Interviewer: What chemical problem does this site pose for a binder?

Designer: It is crowded with positive charge, yet it is greasy in places. Lysines and arginines from a strand region and a helix sit among leucines and an alanine. A binder has to answer the charge without wasting the nonpolar patches, and it has little room to do both.

Interviewer: Which protein is this, and where does the design begin?

Designer: The target is the LPS-assembly lipoprotein from an endosymbiont of the mussel Bathymodiolus septemdierum. Proteins of this family help deliver lipopolysaccharide to the bacterial outer membrane. Every structure and every outcome we discuss is computed from a modelled interface, not measured.

Interviewer: Here are the two chains.
Target sequence: MSITGNSNGAFATEFKKHLSAKAERTLTVKIGDEVQKQQAIAYTKGVASSYTLILSVPVEISRGKKILLSKKLTASTTVSDITTSQADRLRIGDSYVQLRKALVVKLLRRLNALK
Starting binder: SNVDDRVANKIAILVKKTLSKKKAKKVIRNLEKFLRAARKGDTKKAKKYLEKILKILKGSDDAPIYEARDLVLDLLDALDD

Backbone model:
């Protein structure tokens, strides 16, 4: 299997952990750039205190010159009781780690279905 | 849900125009079983029917079937969320 595009970023690094030495050699996965978004969904005393966290990664799976899938993989989660503390910045960071793992699962599911 | 129904209808349209009549019927039958299981909240059965559809779609190089397969996978993703 060949990995192209953003092949050394956080998403690609997580994805590579799941590849075996015998990974499908005829498939190419082009990985786009991560997009992280935070959308306020609740307010406490006029200040945003709950968010939907969204992670998106564009991917393209091909065999030779034939594109088999071109899709923006997306996952989201909700975080509540967010303040400006260091603990809450770590909670948000961990949430994106978990969202990234969820997107890798979605990518692996597509690759397995295309074998 | 209304989302599940819409996605299932898209899959049905794609398989009807691309697969043999026999294979398309098998996919549609399993889509109906999926919808019933999902409405009852029976996640195990719902997943089972989607996996049966994936087996029927396996090996096709037709562009509409790649789209149909990805829509089935979208339904599987939703069951895990």
């Amino acid at each position: 299997m060949s990995i192209t595009g953003n092949s050394n970023g956080a998403f690609a690094t997580e994805f590579k952990k799941h590849l075996s030495a015998k990974a499908e050699r005829t498939l190419t996965v082009k990985i786009g750039d991560e997009v992280q978004k935070q959308q306020a969904i609740a307010y406490t005393k006029g200040v945003a205190s709950s968010y939907t966290l969204i992670l998106s990664v564009p991917v393209e799976i091909s065999r030779g010159k034939k594109i088999l899938l071109s899709k923006k993989l997306t996952a989201s989660t909700t975080v509540s009781d967010i303040t400006t503390s260091q603990a809450d910045r770590l909670r948000i960071g961990d949430s994106y780690v978990q969202l990234r793992k969820a997107l890798v699962v979605k990518l692996l599911r597509r690759l397995n279905a295309l074998k | 849900s209304n989302v599940d129904d819409r996605v299932a209808n898209k899959i049905a349209i794609l398989v009807k125009k691309t697969l043999s009549k026999k294979k398309a019927k098998k996919v549609i039958r399993n889509l109906e079983k999926f919808l019933r299981a999902a409405r009852k909240g029976d996640t195990k059965k719902a997943k089972k029917y989607l996996e049966k559809i994936l087996k029927i779609l396996k090996g096709s190089d037709d562009a509409p079937i790649y789209e149909a397969r990805d829509l089935v996978l979208d339904l599987l993703d939703a069951l895990d969320d």
Which parts of the binder meet the target?

Designer: Mostly its fourth helix. Binder residues Asp70, Asp74, Asp77 and Asp80 form salt bridges with target Lys71, Arg109 and Arg110, in various pairings. Between them, binder Tyr66, Leu73 and Leu76 lie against target side chains. This start is the first current lead.

Interviewer: The first round's change is K22R. What does Lys22 do beforehand?

Designer: It sits on the binder's second helix and has no lasting contact with the target. Predicted binding is essentially unchanged, so the current lead stays. Arg22 finds no lasting contact either. Swapping one positive side chain for another away from the interface probably gives the target little to notice.

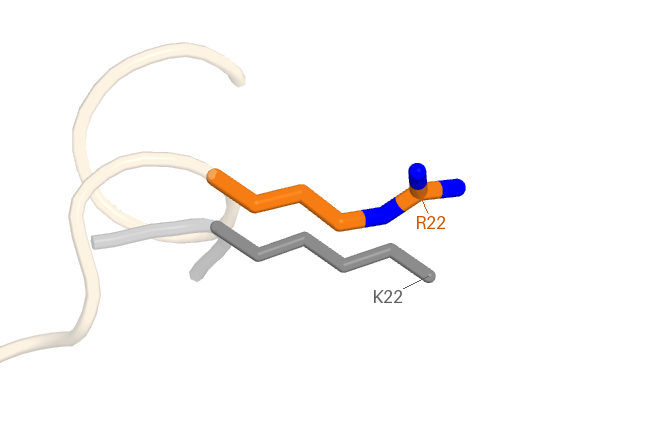
Close-up of K22R, with the old side chain in gray and the new one in orange; target residues are blue in these views, but none is close enough to be drawn here. Each close-up shows one of several predicted models, with close polar atoms joined by dashes; some don't hold up in repeat predictions, and the text doesn't count them.

Interviewer: Next comes D81H, at the binder's last residue. What is Asp81 touching?

Designer: Only the edge of target Lys106, from a loop. The predicted effect is neutral, and the current lead stays. His81 makes no stable contact. The likely reading is that so slight a contact contributes little, even between opposite charges.

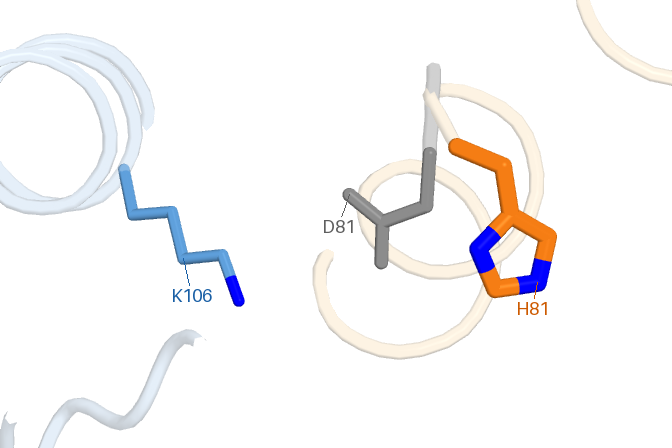
Close-up of D81H, with target Lys106 drawn.

Interviewer: This round has two changes together, R69V and D70W, side by side on the fourth helix. What are the old residues doing?

Designer: Arg69 grazes target Ala113 and Leu114. Asp70 lies against target Leu69 and Lys71 and forms salt bridges with Lys71 and Arg110. The pair comes out ahead in the prediction, and the design with Val69 and Trp70 becomes the current lead.

Val69 still brushes Ala113. The Trp70 side chain hydrogen-bonds to the backbone of target Leu68 and rests against Leu69, Arg110 and Leu114. There are costs: binder Leu73 loses Ala113, Leu76 loses its packing against Arg109, and binder Lys47 now sits near Arg109, positive beside positive. Removing a positive charge at 69 may help on so positive a surface, but this round can't divide the credit.

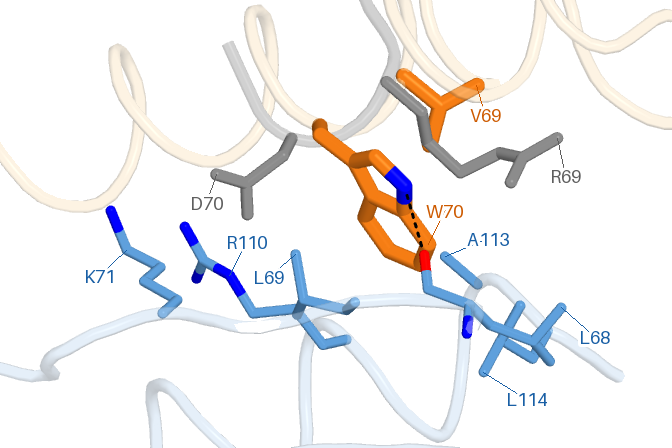
Close-up of R69V and D70W, with target Leu68, Leu69, Lys71, Arg110, Ala113 and Leu114 drawn.

Interviewer: Now D74N, one turn further along that helix. What does Asp74 hold?

Designer: Salt bridges with target Lys71 and Arg110. Predicted binding is much weaker, and the current lead stays. The model finds no trustworthy placement for Asn74, so there are no new contacts to read. Asn is close to Asp in size but carries no charge, so the lost charge is the likely cause.

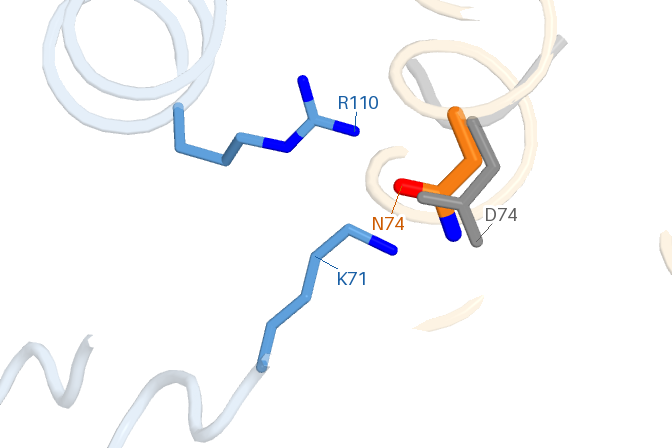
Close-up of D74N laid onto the earlier design's pose, with target Lys71 and Arg110 drawn.

Interviewer: The next change is K58W, in a binder loop. What does Lys58 contribute?

Designer: Very little in this lead, just a light touch on target Lys115. K58W is predicted to bind far worse, so it is not carried forward. Yet Trp58 lies against target Asn112 and Ala113, and binder Leu76 regains Arg109. The contacts don't explain this result; on paper they improve.

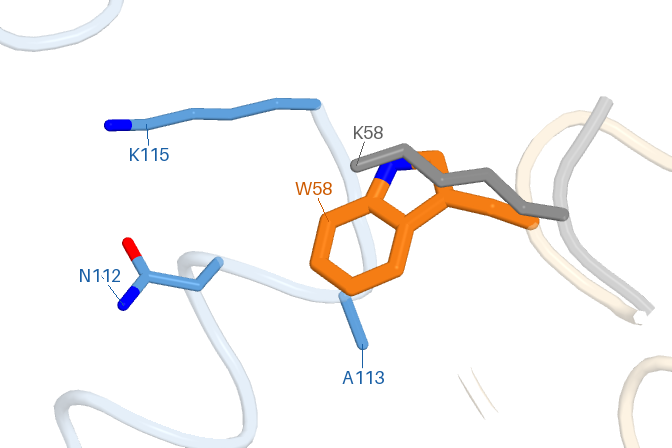
Close-up of K58W, with target Asn112, Ala113 and Lys115 drawn.

Interviewer: Then L73E, in the middle of the helix. What does Leu73 do before the change?

Designer: Its side chain lies along target Arg109 and Arg110, and its backbone hydrogen-bonds to Arg110. The change is expected to hurt badly, and the current lead stays. No reliable pose emerges for Glu73. A negative charge facing two arginines sounds attractive, but losing the nonpolar side chain probably costs more here.

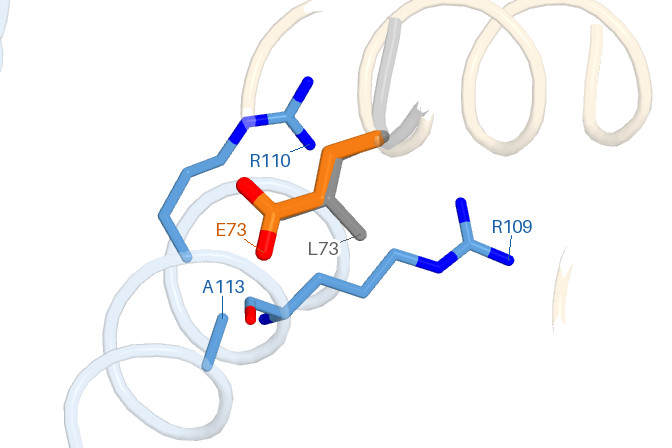
Close-up of L73E laid onto the earlier design's pose, with target Arg109, Arg110 and Ala113 drawn.

Interviewer: This round pairs K58L with D77N. What do those two positions do?

Designer: Lys58 still only skims target Lys115. Asp77 does more: it lies against target Lys106 and forms salt bridges with Arg109 and Arg110. Together the changes fall far behind in the prediction, and the current lead stays. The model is unsure where either new residue goes. Losing the charge at 77 is a plausible cause, but the round doesn't separate it from the change at 58.

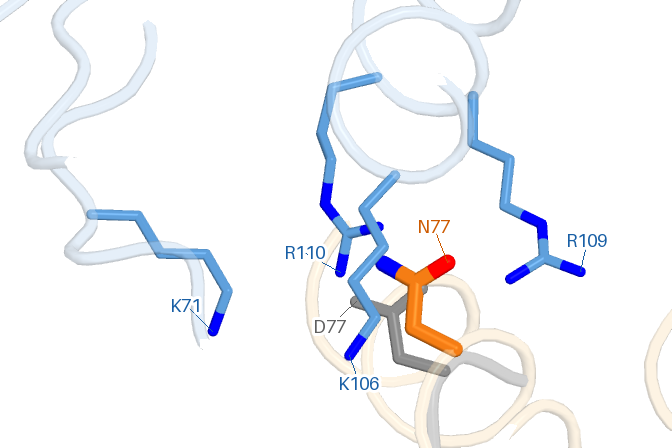
Close-up of D77N laid onto the earlier design's pose, with target Lys71, Lys106, Arg109 and Arg110 drawn.

Interviewer: Back to position 74, with D74E. The charge stays and the side chain grows. How does it compare with Asp74 and its bridges to target Lys71 and Arg110?

Designer: Predicted binding is weaker, though the drop is smaller than with Asn. The current lead stays. Glu74 keeps the salt bridge with Arg110 but loses the one with Lys71. The longer acid probably can't serve both partners from this position.

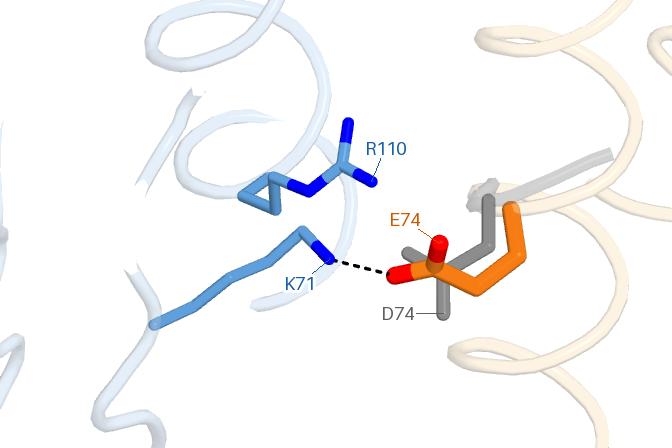
Close-up of D74E, with target Lys71 and Arg110 drawn.

Interviewer: Now D77Q, on its own. Asp77 touches target Lys106 and bridges Arg109 and Arg110. What does Gln do?

Designer: The predicted effect is strongly negative, so Asp77 stays in the current lead. Gln77 has no dependable modelled position. It is polar but uncharged, which suggests that polarity alone can't replace the acid.

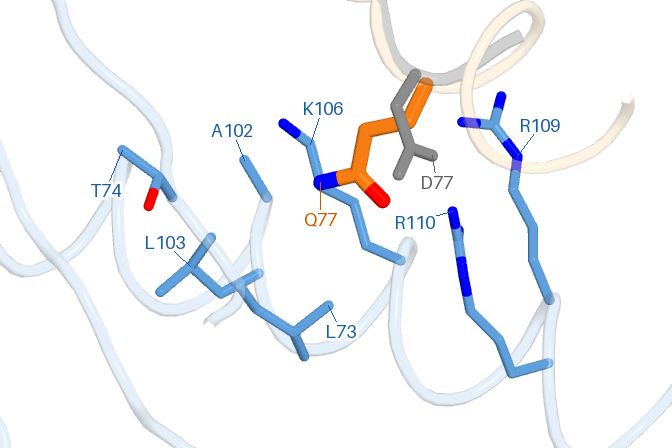
Close-up of D77Q laid onto the earlier design's pose, with target residues including Lys106, Arg109 and Arg110 drawn.

Interviewer: Two changes again: L73I and D81E. What is in place beforehand?

Designer: Leu73 has its contacts with target Arg109 and Arg110, including the backbone hydrogen bond to Arg110. In this lead, Asp81 forms a salt bridge with target Lys106. The pair is predicted to bind much worse, and the current lead stays. Neither new residue can be placed with confidence. Both changes are chemically mild, so the size of the drop is surprising, and nothing here says which one causes it.

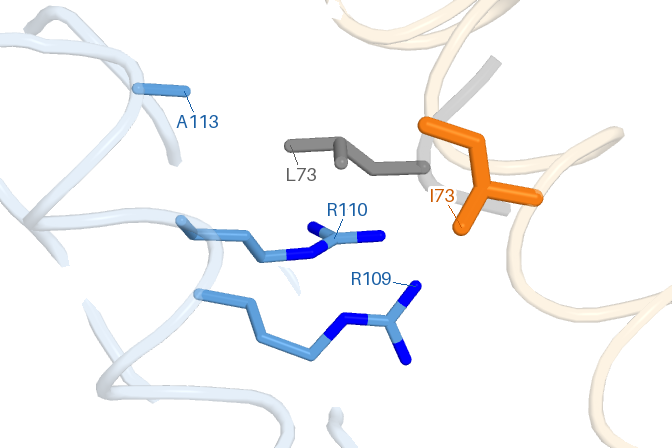
Close-up of L73I, with target Arg109, Arg110 and Ala113 drawn.

Interviewer: Position 58 returns with K58R. Lys58 has only its faint contact with target Lys115. Does Arg change anything?

Designer: Hardly. The prediction puts it level with the current lead, which stays. Arg58 makes no stable contact with the target. Since the positive charge is kept and little contact is at stake, a flat result is reasonable.

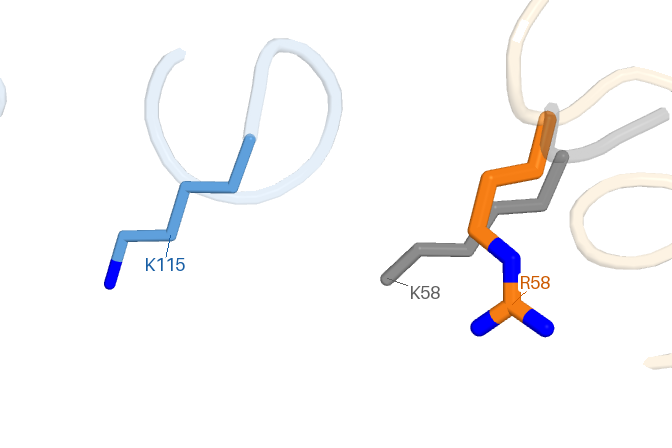
Close-up of K58R, with target Lys115 drawn.

Interviewer: The next change is L76I, on the fourth helix. What is Leu76 doing?

Designer: It just reaches target Arg109. With Ile76, predicted binding is stronger, and this design becomes the current lead. Ile76 now lies firmly against Arg109. The two side chains are equally greasy and similar in size, so the gain probably comes from shape.

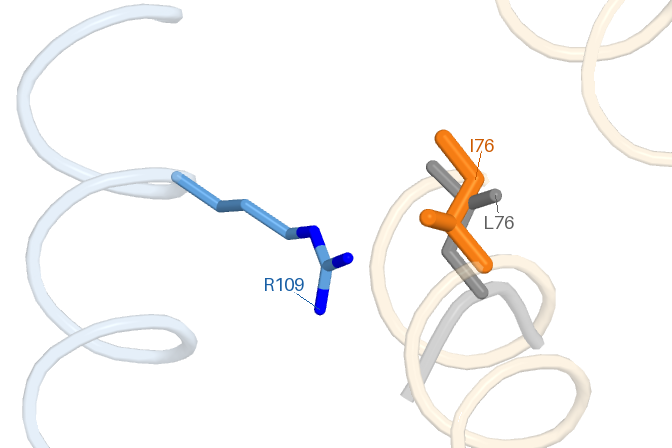
Close-up of L76I, with target Arg109 drawn.

Interviewer: Then Y66V, at the start of the binder's contact helix. What does Tyr66 touch?

Designer: Target Leu114, which it rests against. Predicted binding barely moves, and the current lead stays. Val66 is smaller and makes no stable contact. The aromatic contact seems to be worth little in this setting.

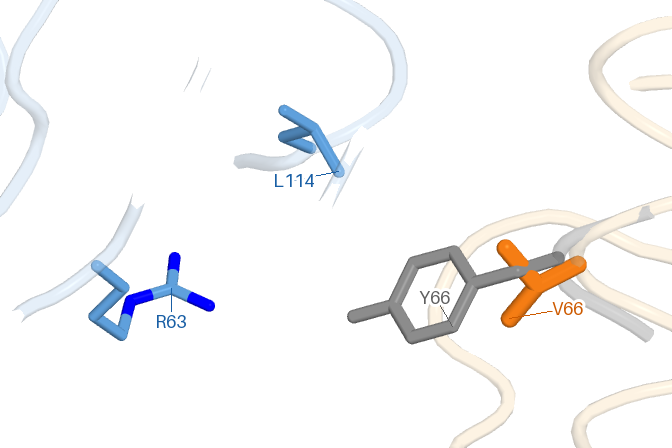
Close-up of Y66V, with target Arg63 and Leu114 drawn.

Interviewer: Position 77 again, with D77M. Asp77 still has target Lys106, Arg109 and Arg110. Could a long, greasy side chain do the job?

Designer: Not according to the prediction: D77M falls far behind, and the current lead stays. The model can't settle Met77 at the interface. As with Gln, the charge is gone, and that is the simplest explanation.

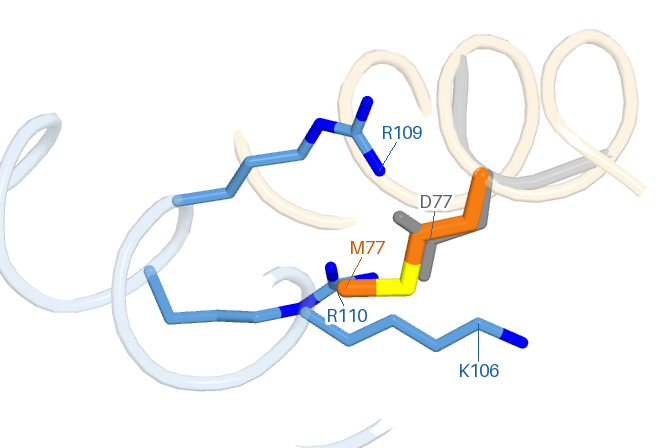
Close-up of D77M laid onto the earlier design's pose, with target Lys106, Arg109 and Arg110 drawn.

Interviewer: Now W70D, which puts the starting residue back at 70. What does Trp70 have to lose?

Designer: Its side chain's hydrogen bond to the backbone of target Leu68, and its packing against Leu69, Arg110 and Leu114. Even so, W70D is predicted to bind better, and it becomes the current lead, with Val69 and Ile76 retained.

Asp70 recovers its salt bridges with target Lys71 and Arg110 and lies against Leu69 and Lys71. Elsewhere, the Lys58 side chain hydrogen-bonds to the backbones of target Asn112 and Lys115, and the backbone of binder Asp61 hydrogen-bonds to target Lys66. An acid probably suits this positive patch better than a large aromatic. It also suggests that the earlier gain with R69V and D70W didn't depend on Trp alone.

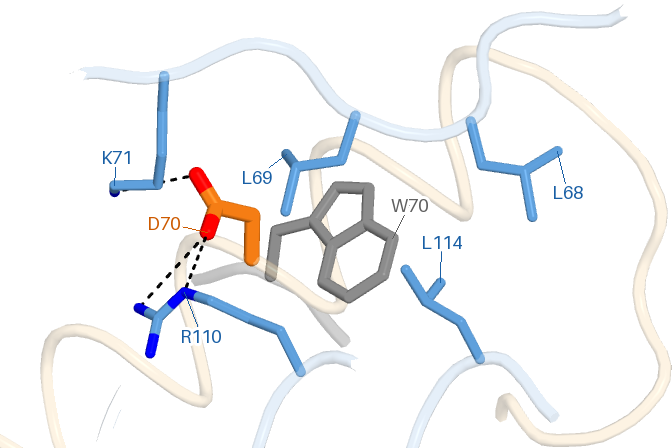
Close-up of W70D, with target Leu68, Leu69, Lys71, Arg110 and Leu114 drawn.

Interviewer: And D61I together with D77N?

Designer: Asp61, in a loop, pairs with target Lys66 through a salt bridge and that backbone hydrogen bond. Asp77 has its usual contacts with Lys106, Arg109 and Arg110. The double change is expected to hurt severely, and the current lead stays. Neither Ile61 nor Asn77 gets a credible placement. Both changes remove a negative charge facing positive residues, which fits the drop, but their shares can't be told apart.

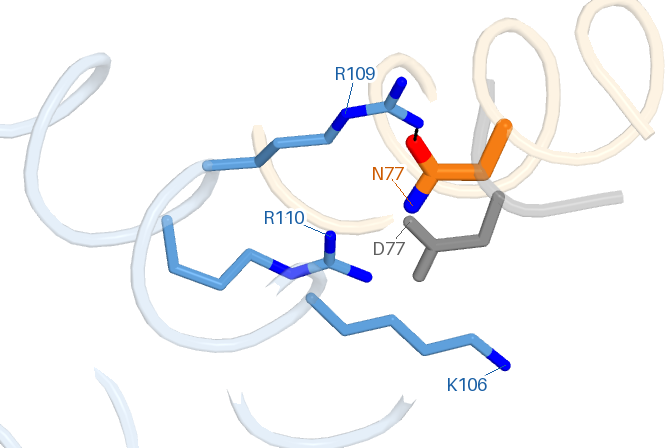
Close-up of D77N, with target Lys106, Arg109 and Arg110 drawn.

Interviewer: So where does the run end?

Designer: With the W70D design, the best overall. It differs from the start by R69V and L76I, and its predicted binding is far stronger.
Final binder: SNVDDRVANKIAILVKKTLSKKKAKKVIRNLEKFLRAARKGDTKKAKKYLEKILKILKGSDDAPIYEAVDLVLDLIDALDD

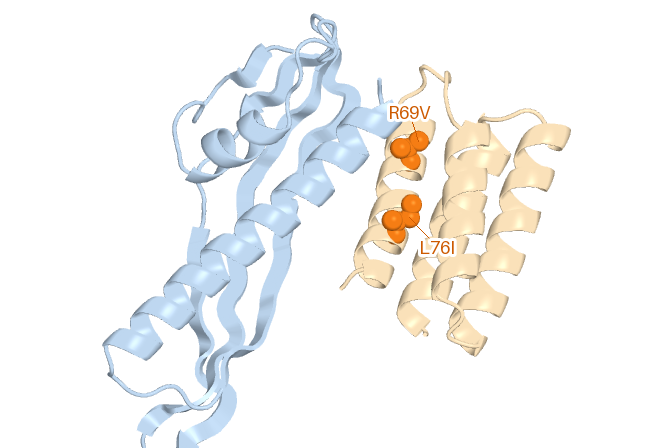
The whole final complex, with the target in pale blue, the binder in pale orange and the side chains that differ from the start as orange spheres.

Interviewer: What does this target want from a binder?

Designer: The predictions favor short acids on the fourth helix, facing target Lys71, Lys106, Arg109 and Arg110. Asp77 is the clearest case: Gln and Met each fail there alone, and Asn fails in both pairings. At 74, Asp is favored over Glu, and Glu over Asn, so both charge and length matter. At 70, Asp is favored over Trp in the later background. Asp80 also bridges Arg109, but it is never varied.

Between the acids, the helix needs compact greasy side chains. Ile is favored over Leu at 76. At 73, Leu is the safe choice: Glu is strongly disfavored, while Ile is tried only alongside D81E. Val69 is part of the best design, but its effect is never isolated.

In the loops, position 58 accepts Lys or Arg, while Trp is strongly disfavored for reasons the contacts don't show. Asp61 looks useful against target Lys66, though its only test is shared with D77N. Positions 22 and 66 tolerate the single changes tried, as does 81 with His.

What to avoid is removing negative charge where the helix meets those lysines and arginines, or putting a charge in place of Leu73. One question stays open: binder Lys47 still sits near target Arg109, and no round tests a replacement.